# Designing a minibinder for the strand edge and helical face of SecB

The site on SecB, the protein-export chaperone of Bartonella quintana, poses a mixed chemical problem. A strand edge offers backbone hydrogen bonds and a row of asparagines, while the helices beside it present hydrophobic side chains bordered by charges.

Target sequence: MVKSEINNNGGEPVFAVLTQYLKDFSFENPSAPRSLRPREKAPQIDININVNANPIGDDNYDVVLSLSVKANDNNETLFHVELIYGGVFHIKDIPQEHIMPLVFIECPRLLFPFARQIISDATQNGGFPPLWIDPIDFAALFQKRVAEEQKNSQTQPS

Starting minibinder, 86 residues: GNFNIRVFRIEEEGGYIIELEIYDENGELLSLNQYFLPFDEDRPPSEEEMQEFIDELERIAREFDPDDPDEFERRVRELIRRFRNR

Here is the predicted structure of the unmutated complex.
């Protein structure tokens, strides 16, 4: 970004976390206590992640991190965790083109450690070793999105 | 509605990331979404399967209701689940 051409004309940019919330959470251990027996091989862990961000008025954005974790041993499900964890972010006096990096990088980065801890606590309370999901490099993902946009340079929109 | 929908497919090791952006007719943001779609390296999706997923995602996005985003999110989660279980 060319630094000196970006100016400040009005109010100061604001980026703040107003609240965080657990929107939905479930933990299933359908074969307990048999699922807790020692096993020779570690289970296969399948993880799905989605990020959603919607404006909700008054310069506020509802950002939601959705995680689904399923542990399998061949044909048997050991546990299944569903988590939807959100935060309300106040983003003011920032051009719309700069909101996207905040929402895709900073917001989920801020939420992720809390969601990660909830999943770790749930798996431990379920009688399994605590599961720690590896961090996601949201900045690297955004850089790839920018590269895709340049490759598809078209008139629309924003 | 008359939304402007943008979809980006980003190739990653072991999967795709699909970014979906929905804007109103005035260019104002309605929804930003990232979906992480891992696949089994032994059975990666074909180009036709990916295109069908993207087409269905766009169809769902055209029905986006800013006053009920949870319905949109439920429909997309179901689409992802079916895609993963193909």
């Amino acid at each position: 970004m060319v630094k000196s051409e970006i100016n400040n004309n009005g109010g100061e940019p604001v980026f703040a976390v107003l609240t965080q919330y657990l929107k939905d959470f479930s933990f299933e251990n359908p074969s307990a206590p048999r699922s807790l027996r020692p096993r020779e091989k570690a289970p296969q862990i399948d993880i799905n992640i989605n990020v959603n961000a919607n404006p909700i008025g008054d310069d506020n954005y509802d950002v939601v991190l959705s995680l689904s974790v399923k542990a399998n041993d061949n044909n048997e499900t050991l546990f299944h965790v569903e988590l939807i964890y959100g935060g309300v972010f106040h983003i003011k006096d920032i051009p719309q083109e700069h909101i996207m990096p905040l929402v895709f990088i900073e917001c989920p980065r801020l939420l992720f450690p809390f969601a990660r801890q909830i999943i770790s606590d749930a798996t431990q309370n379920g009688g399994f070793p605590p599961l720690w999901i590896d961090p996601i490099d949201f900045a690297a993902l955004f850089q790839k999105r920018v590269a895709e946009e340049q490759k598809n340079s078209q008139t629309q929109p924003s | 509605g008359n939304f402007n929908i943008r979809v980006f497919r980003i190739e990653e090791e072991g999967g795709y990331i699909i970014e979906l952006e929905i804007y109103d007719e005035n260019g104002e943001l309605l929804s930003l979404n990232q979906y992480f779609l891992p696949f089994d390296e032994d059975r990666p999706p074909s180009e036709e399967e990916m295109q069908e997923f993207i087409d269905e995602l766009e169809r769902i996005a055209r029905e986006f209701d800013p006053d009920d985003p949870d319905e949109f999110e439920r429909r997309v989660r179901e689409l992802i689940r079916r895609f993963r279980n193909r």

The binder's third strand pairs with the SecB edge, and its first two strands lie against the helices. All structures and binding effects here are computed, so they are plausible guesses rather than measurements.

Each step makes one or more replacements in the template, the best design so far. Target residues carry the label SecB, and unlabelled ones belong to the binder.

## The pairing strand and its surroundings

Step 1 is Q34A, which is expected to strengthen the complex. Alanine keeps the glutamine's backbone hydrogen bond to SecB V51 and its contact with SecB F104, so local contacts do not explain the gain. Elsewhere, F3 pairs with SecB S153 and R6 loses its salt bridge to SecB E149. Q34A enters the template.

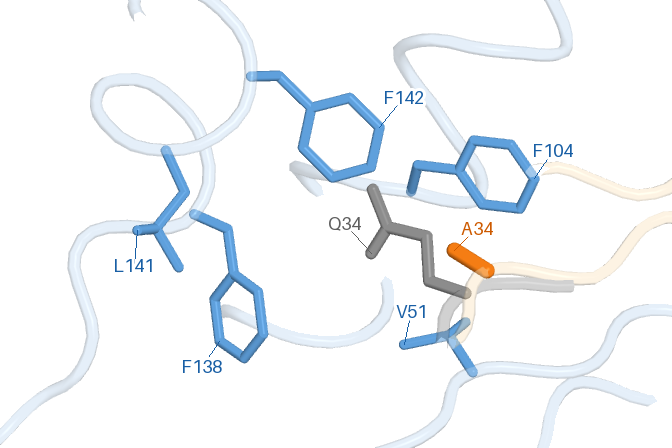
Q34A near SecB V51 and F104, with the old side chain gray, the new one orange and target residues blue. The close-ups each come from a single predicted structure, whose polar contacts are dashed; the text follows the consensus of the predictions, so the two can differ.

Step 2 examines N2T, S31D, L32V and N33T together. Predicted binding is greatly diminished, and the template stays. In the template, N2 touches the SecB tail, S31 and N33 hydrogen-bond to the edge asparagines, and L32 rests on SecB V103 and F104. The variant cannot be placed reliably, and no single replacement can be blamed.

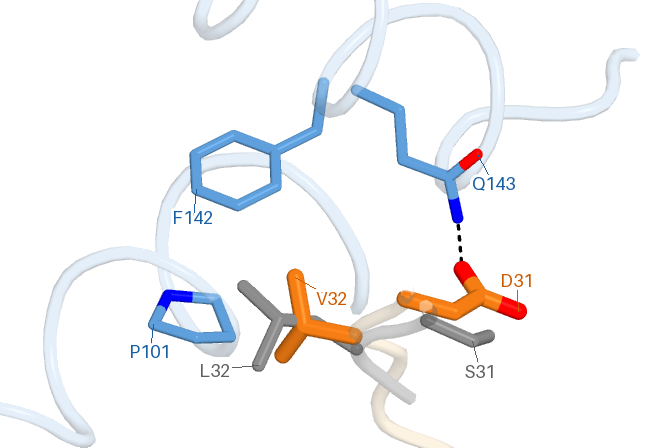
L32V and S31D, with the old binder laid onto the new pose, and SecB P101, F142 and Q143.

In step 3, the computed outcome of E19V, L30I, N33D and P38S is a complex of about the same stability. V19 trades a salt bridge for packing against SecB R145, D33 keeps the hydrogen bond to SecB N52, and I30 stays peripheral. S38 adds hydrogen bonds around SecB N48 as the pose shifts. Gains and losses may cancel, and nothing is kept.

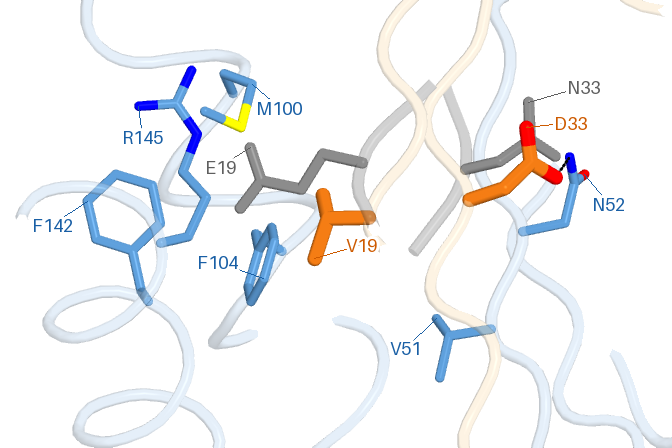
E19V and N33D with SecB N52, F104 and R145.

Step 4, R84Q, is predicted to leave the binder about as able to bind. On the second helix, arginine lies against SecB N48 and hydrogen-bonds to SecB S68, whereas glutamine bonds to SecB N48. This looks like an even exchange, and R84 stays.

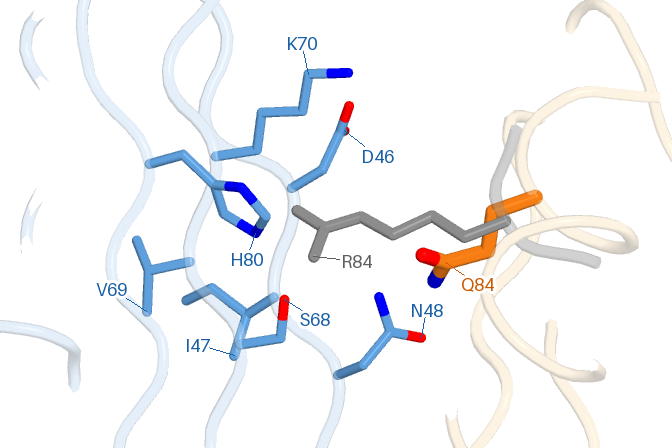
R84Q with SecB N48 and S68.

Step 5 compares L32H with the template, and the better predicted binder is the template, by far. Leucine pairs its backbone with SecB A53 and sets its side chain against SecB V103 and F104. Histidine yields no dependable pose, probably because a polar ring suits that hydrophobic patch poorly.

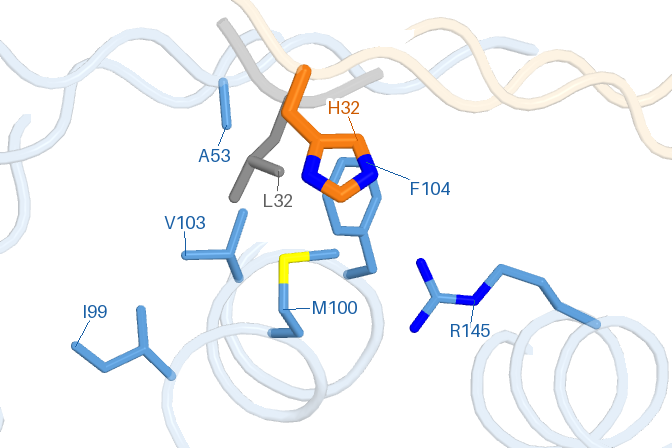
L32H with SecB A53, M100, V103 and F104.

Step 6 combines I5L, S31E, N33D and F36D, which are expected to weaken the complex severely and are dropped. No clear binding mode remains. In the template, I5 pairs with SecB K151 and F36 nestles against SecB I49, L141 and F142. A carboxylate among those nonpolar groups is a plausible cause, although the new acids facing the edge asparagines could contribute.

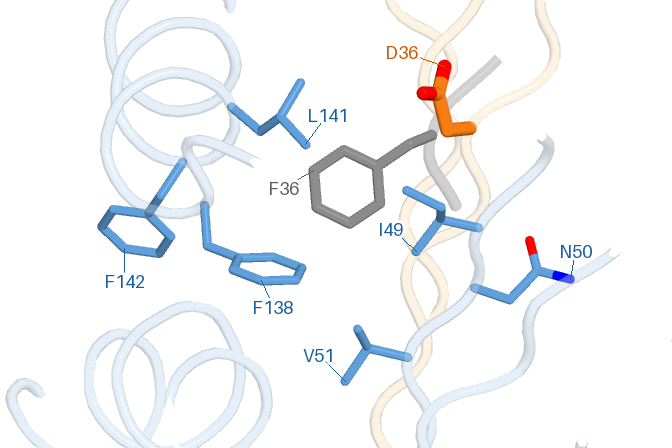
F36D with SecB I49, L141 and F142.

Step 7 examines E19V, E28N, S31Q and L37F. Modelled binding is essentially unaffected, so the template stays. V19 loses the salt bridge to SecB R145, and Q31 loses serine's hydrogen bonds to SecB N52 and N54. In the shifted pose, loop residue N28 reaches SecB Q96, while position 37 still makes no lasting contact.

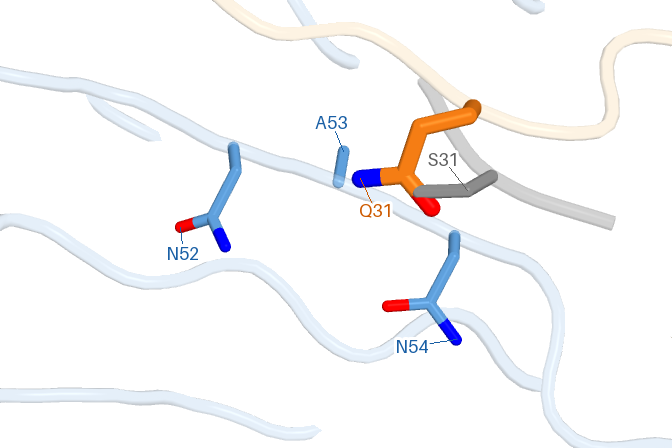
S31Q with SecB N52, A53 and N54.

In step 8, the predicted outcome of L32E is a strongly destabilized complex, and leucine stays. The variant has no trustworthy placement. Burying a charge against SecB V103 and F104 would presumably strip away its water without supplying a partner.

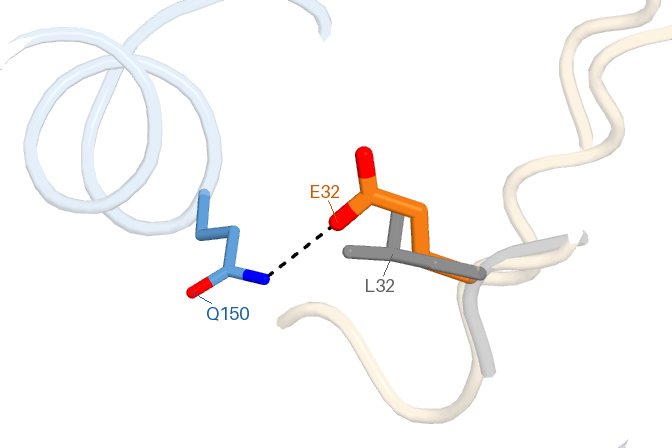
L32E, with the old binder laid onto the new pose, and SecB Q150.

Step 9, N33H, is predicted to leave the binder much less able to bind, and is discarded. Histidine touches SecB N52 but loses asparagine's hydrogen bond to it, and the pose moves. Aspartate keeps that bond in step 3, suggesting that the position suits a compact hydrogen-bonding group.

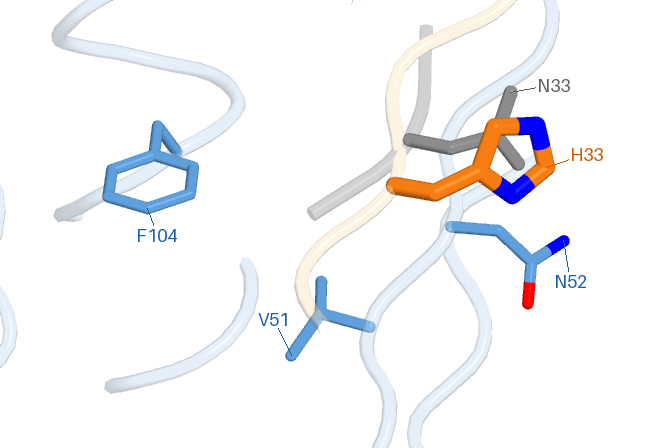
N33H with SecB V51, N52 and F104.

## The strands facing the SecB helices

Step 10 compares E19I with the template, and neither is clearly the better predicted binder. On the second strand, isoleucine retains contact with SecB F104 and leans on SecB R145 in place of the salt bridge, with a shift in pose. Nonpolar contact apparently compensates for the charge pair. E19 stays.

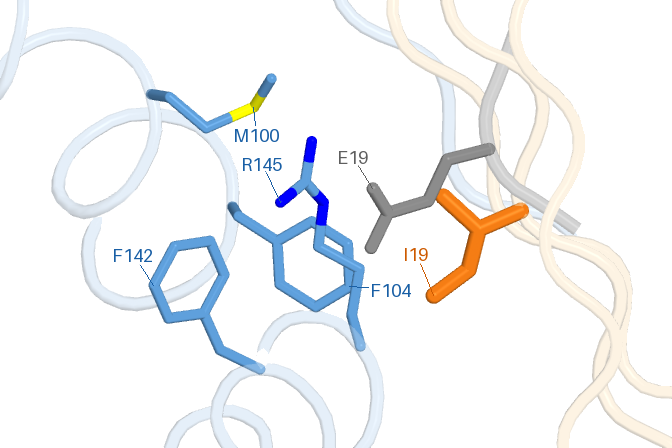
E19I with SecB F104 and R145.

Step 11 is I5L, on the first strand, which is expected to leave the complex about as stable. Leucine preserves the backbone bond to SecB K151 and adds packing there, while neighbouring F3 and N4 lose hydrogen bonds. It is not kept.

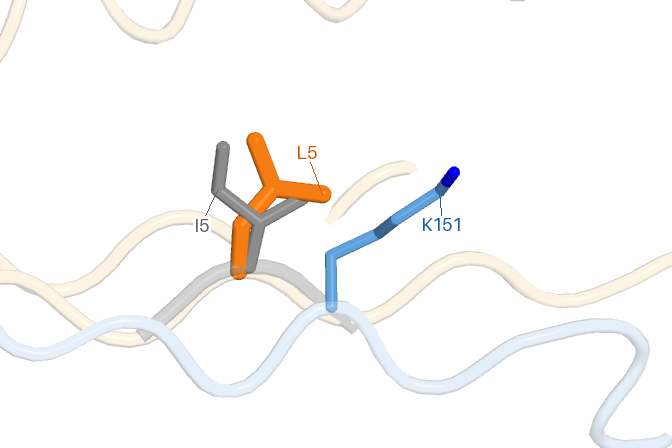
I5L with SecB K151.

Step 12 examines I5L, R6V, F8Q and R9Q. Computed binding is sharply diminished, and all are dropped. In the template, R6 touches SecB Q150, F8 covers SecB R145 through A147, and R9 pairs with SecB V146 and forms a salt bridge to SecB E148. In the shifted variant, L5 and V6 only graze the target, and both glutamines contact SecB K144. Since I5L alone is neutral, the other replacements are the likelier cause.

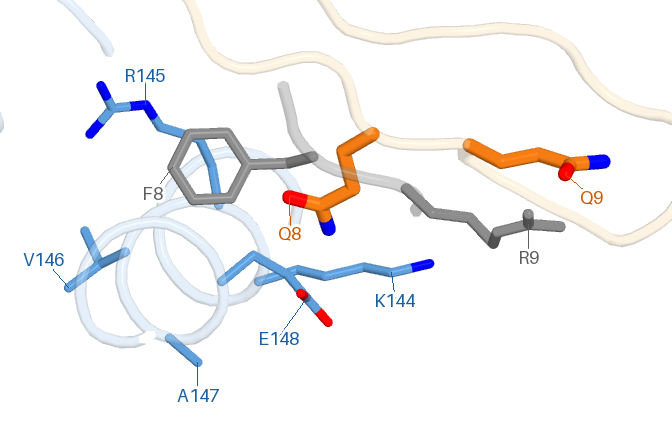
F8Q and R9Q with SecB K144 through E148.

In step 13, the predicted outcome of E12I, E19F and E73Q is a more stable complex. I12 settles against SecB K144, which glutamate only brushed. F19 gives up the salt bridge and lies against SecB F104 and R145, an aromatic and a cationic neighbour that should both suit a ring. On the second helix, Q73 exchanges a salt bridge to SecB K23 for a hydrogen bond to SecB N52. The pose also shifts, and the credit cannot be divided. All three enter the template.

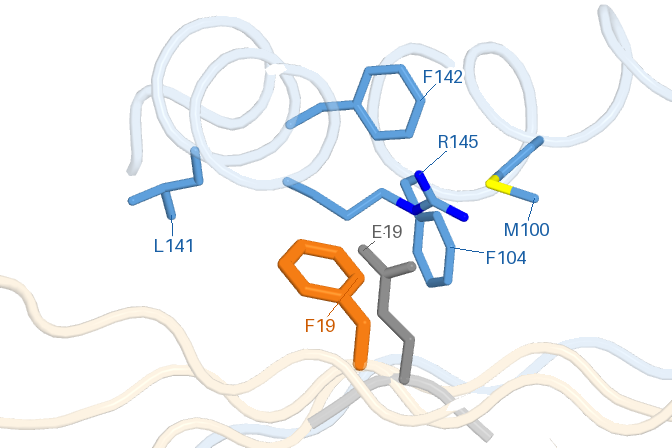
E19F with SecB F104, L141, F142 and R145.

## Along the SecB strand edge

Step 14, with G1S, V7I, A34Q and E78R, is predicted to leave the binder better able to bind. Positions 1, 7 and 78 have no persistent target contact before or after, and the restored Q34 meets SecB V51 and F104 as alanine did. F19 gains SecB L141, I12 loses SecB K144, and F36 moves from SecB I49 to SecB N48. These contacts do not clearly explain the improvement. All four replacements are kept, undoing step 1.

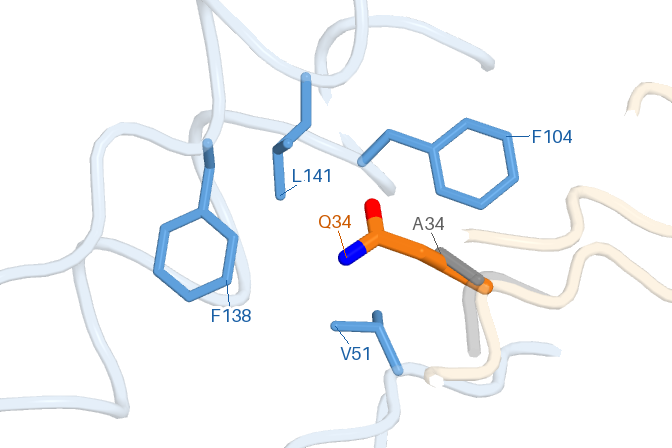
A34Q with SecB V51, F104, F138 and L141.

Step 15 compares L30F with the template, and the template is the slightly better predicted binder, so it stays. Either side chain only skims SecB A53 through P55. F19 loses its contact with SecB L141, but other contacts appear, leaving the cause uncertain.

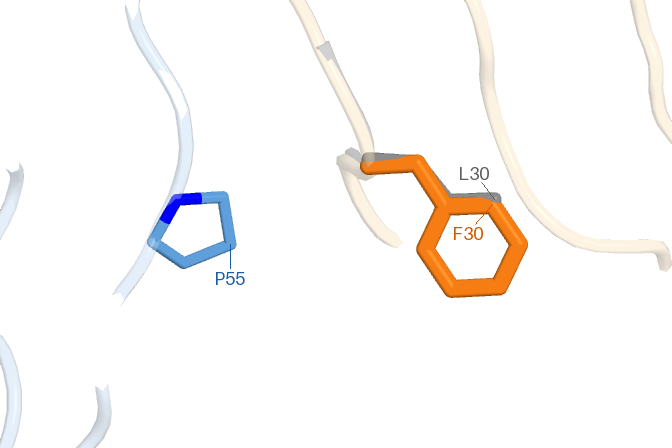
L30F with SecB P55.

Step 16 is L32N, which is expected to weaken the complex greatly and is rejected. Leucine here contacts SecB M100, V103 and F104, while asparagine gives no credible pose. The two are broadly similar in shape, which points to polarity as the problem.

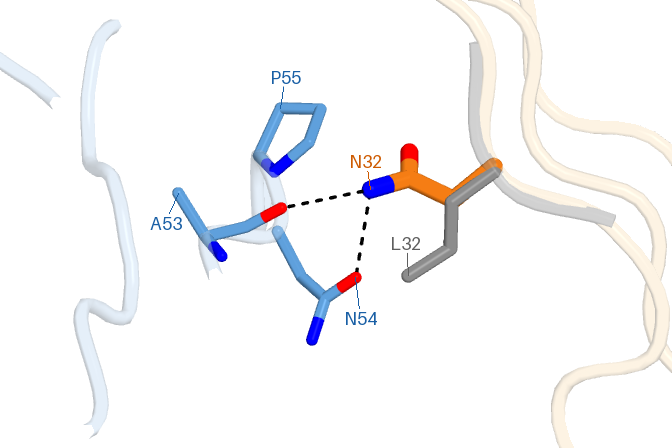
L32N, with the old binder laid onto the new pose, and SecB A53, N54 and P55.

## The whole interface

The best design comes from step 14 and differs from the start by G1S, V7I, E12I, E19F, E73Q and E78R. It is predicted to bind far better than the starting design, with a confidently modelled interface.

Final sequence: SNFNIRIFRIEIEGGYIIFLEIYDENGELLSLNQYFLPFDEDRPPSEEEMQEFIDELERIAREFDPDDPDEFQRRVRRLIRRFRNR

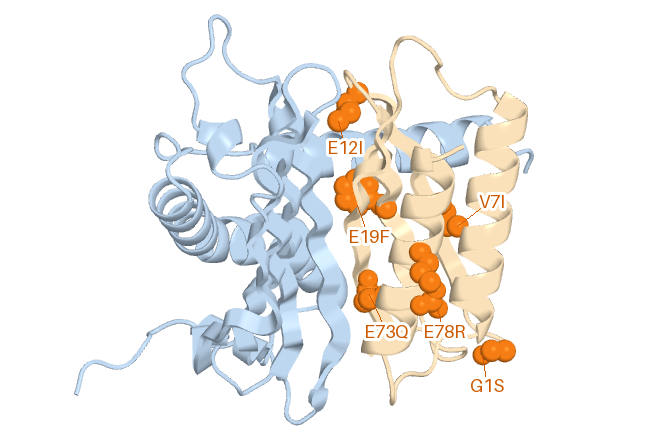
The final complex, with SecB pale blue, the binder pale orange and side chains that differ from the start as orange spheres.

The predictions favor a strand paired with SecB V51 and A53 through binder positions 34 and 32. They want leucine at 32 against SecB M100, V103 and F104, and a compact hydrogen-bonding partner for SecB N52 at 33. Position 34 accepts alanine or glutamine.

Against the helices, the favored design uses hydrophobic F8, I10, I17 and F19, flanked by salt bridges from R6 and E21, while F36 and Q73 meet the strand edge. Support for F8, F19, F36 and Q73 comes only from combined replacements, and I10, I17 and E21 are untested.

The predictions argue most clearly against polar or charged residues at 32 and histidine at 33. More tentatively, they disfavor loading the pairing strand with acids or stripping the first strand of its aromatic ring and arginines.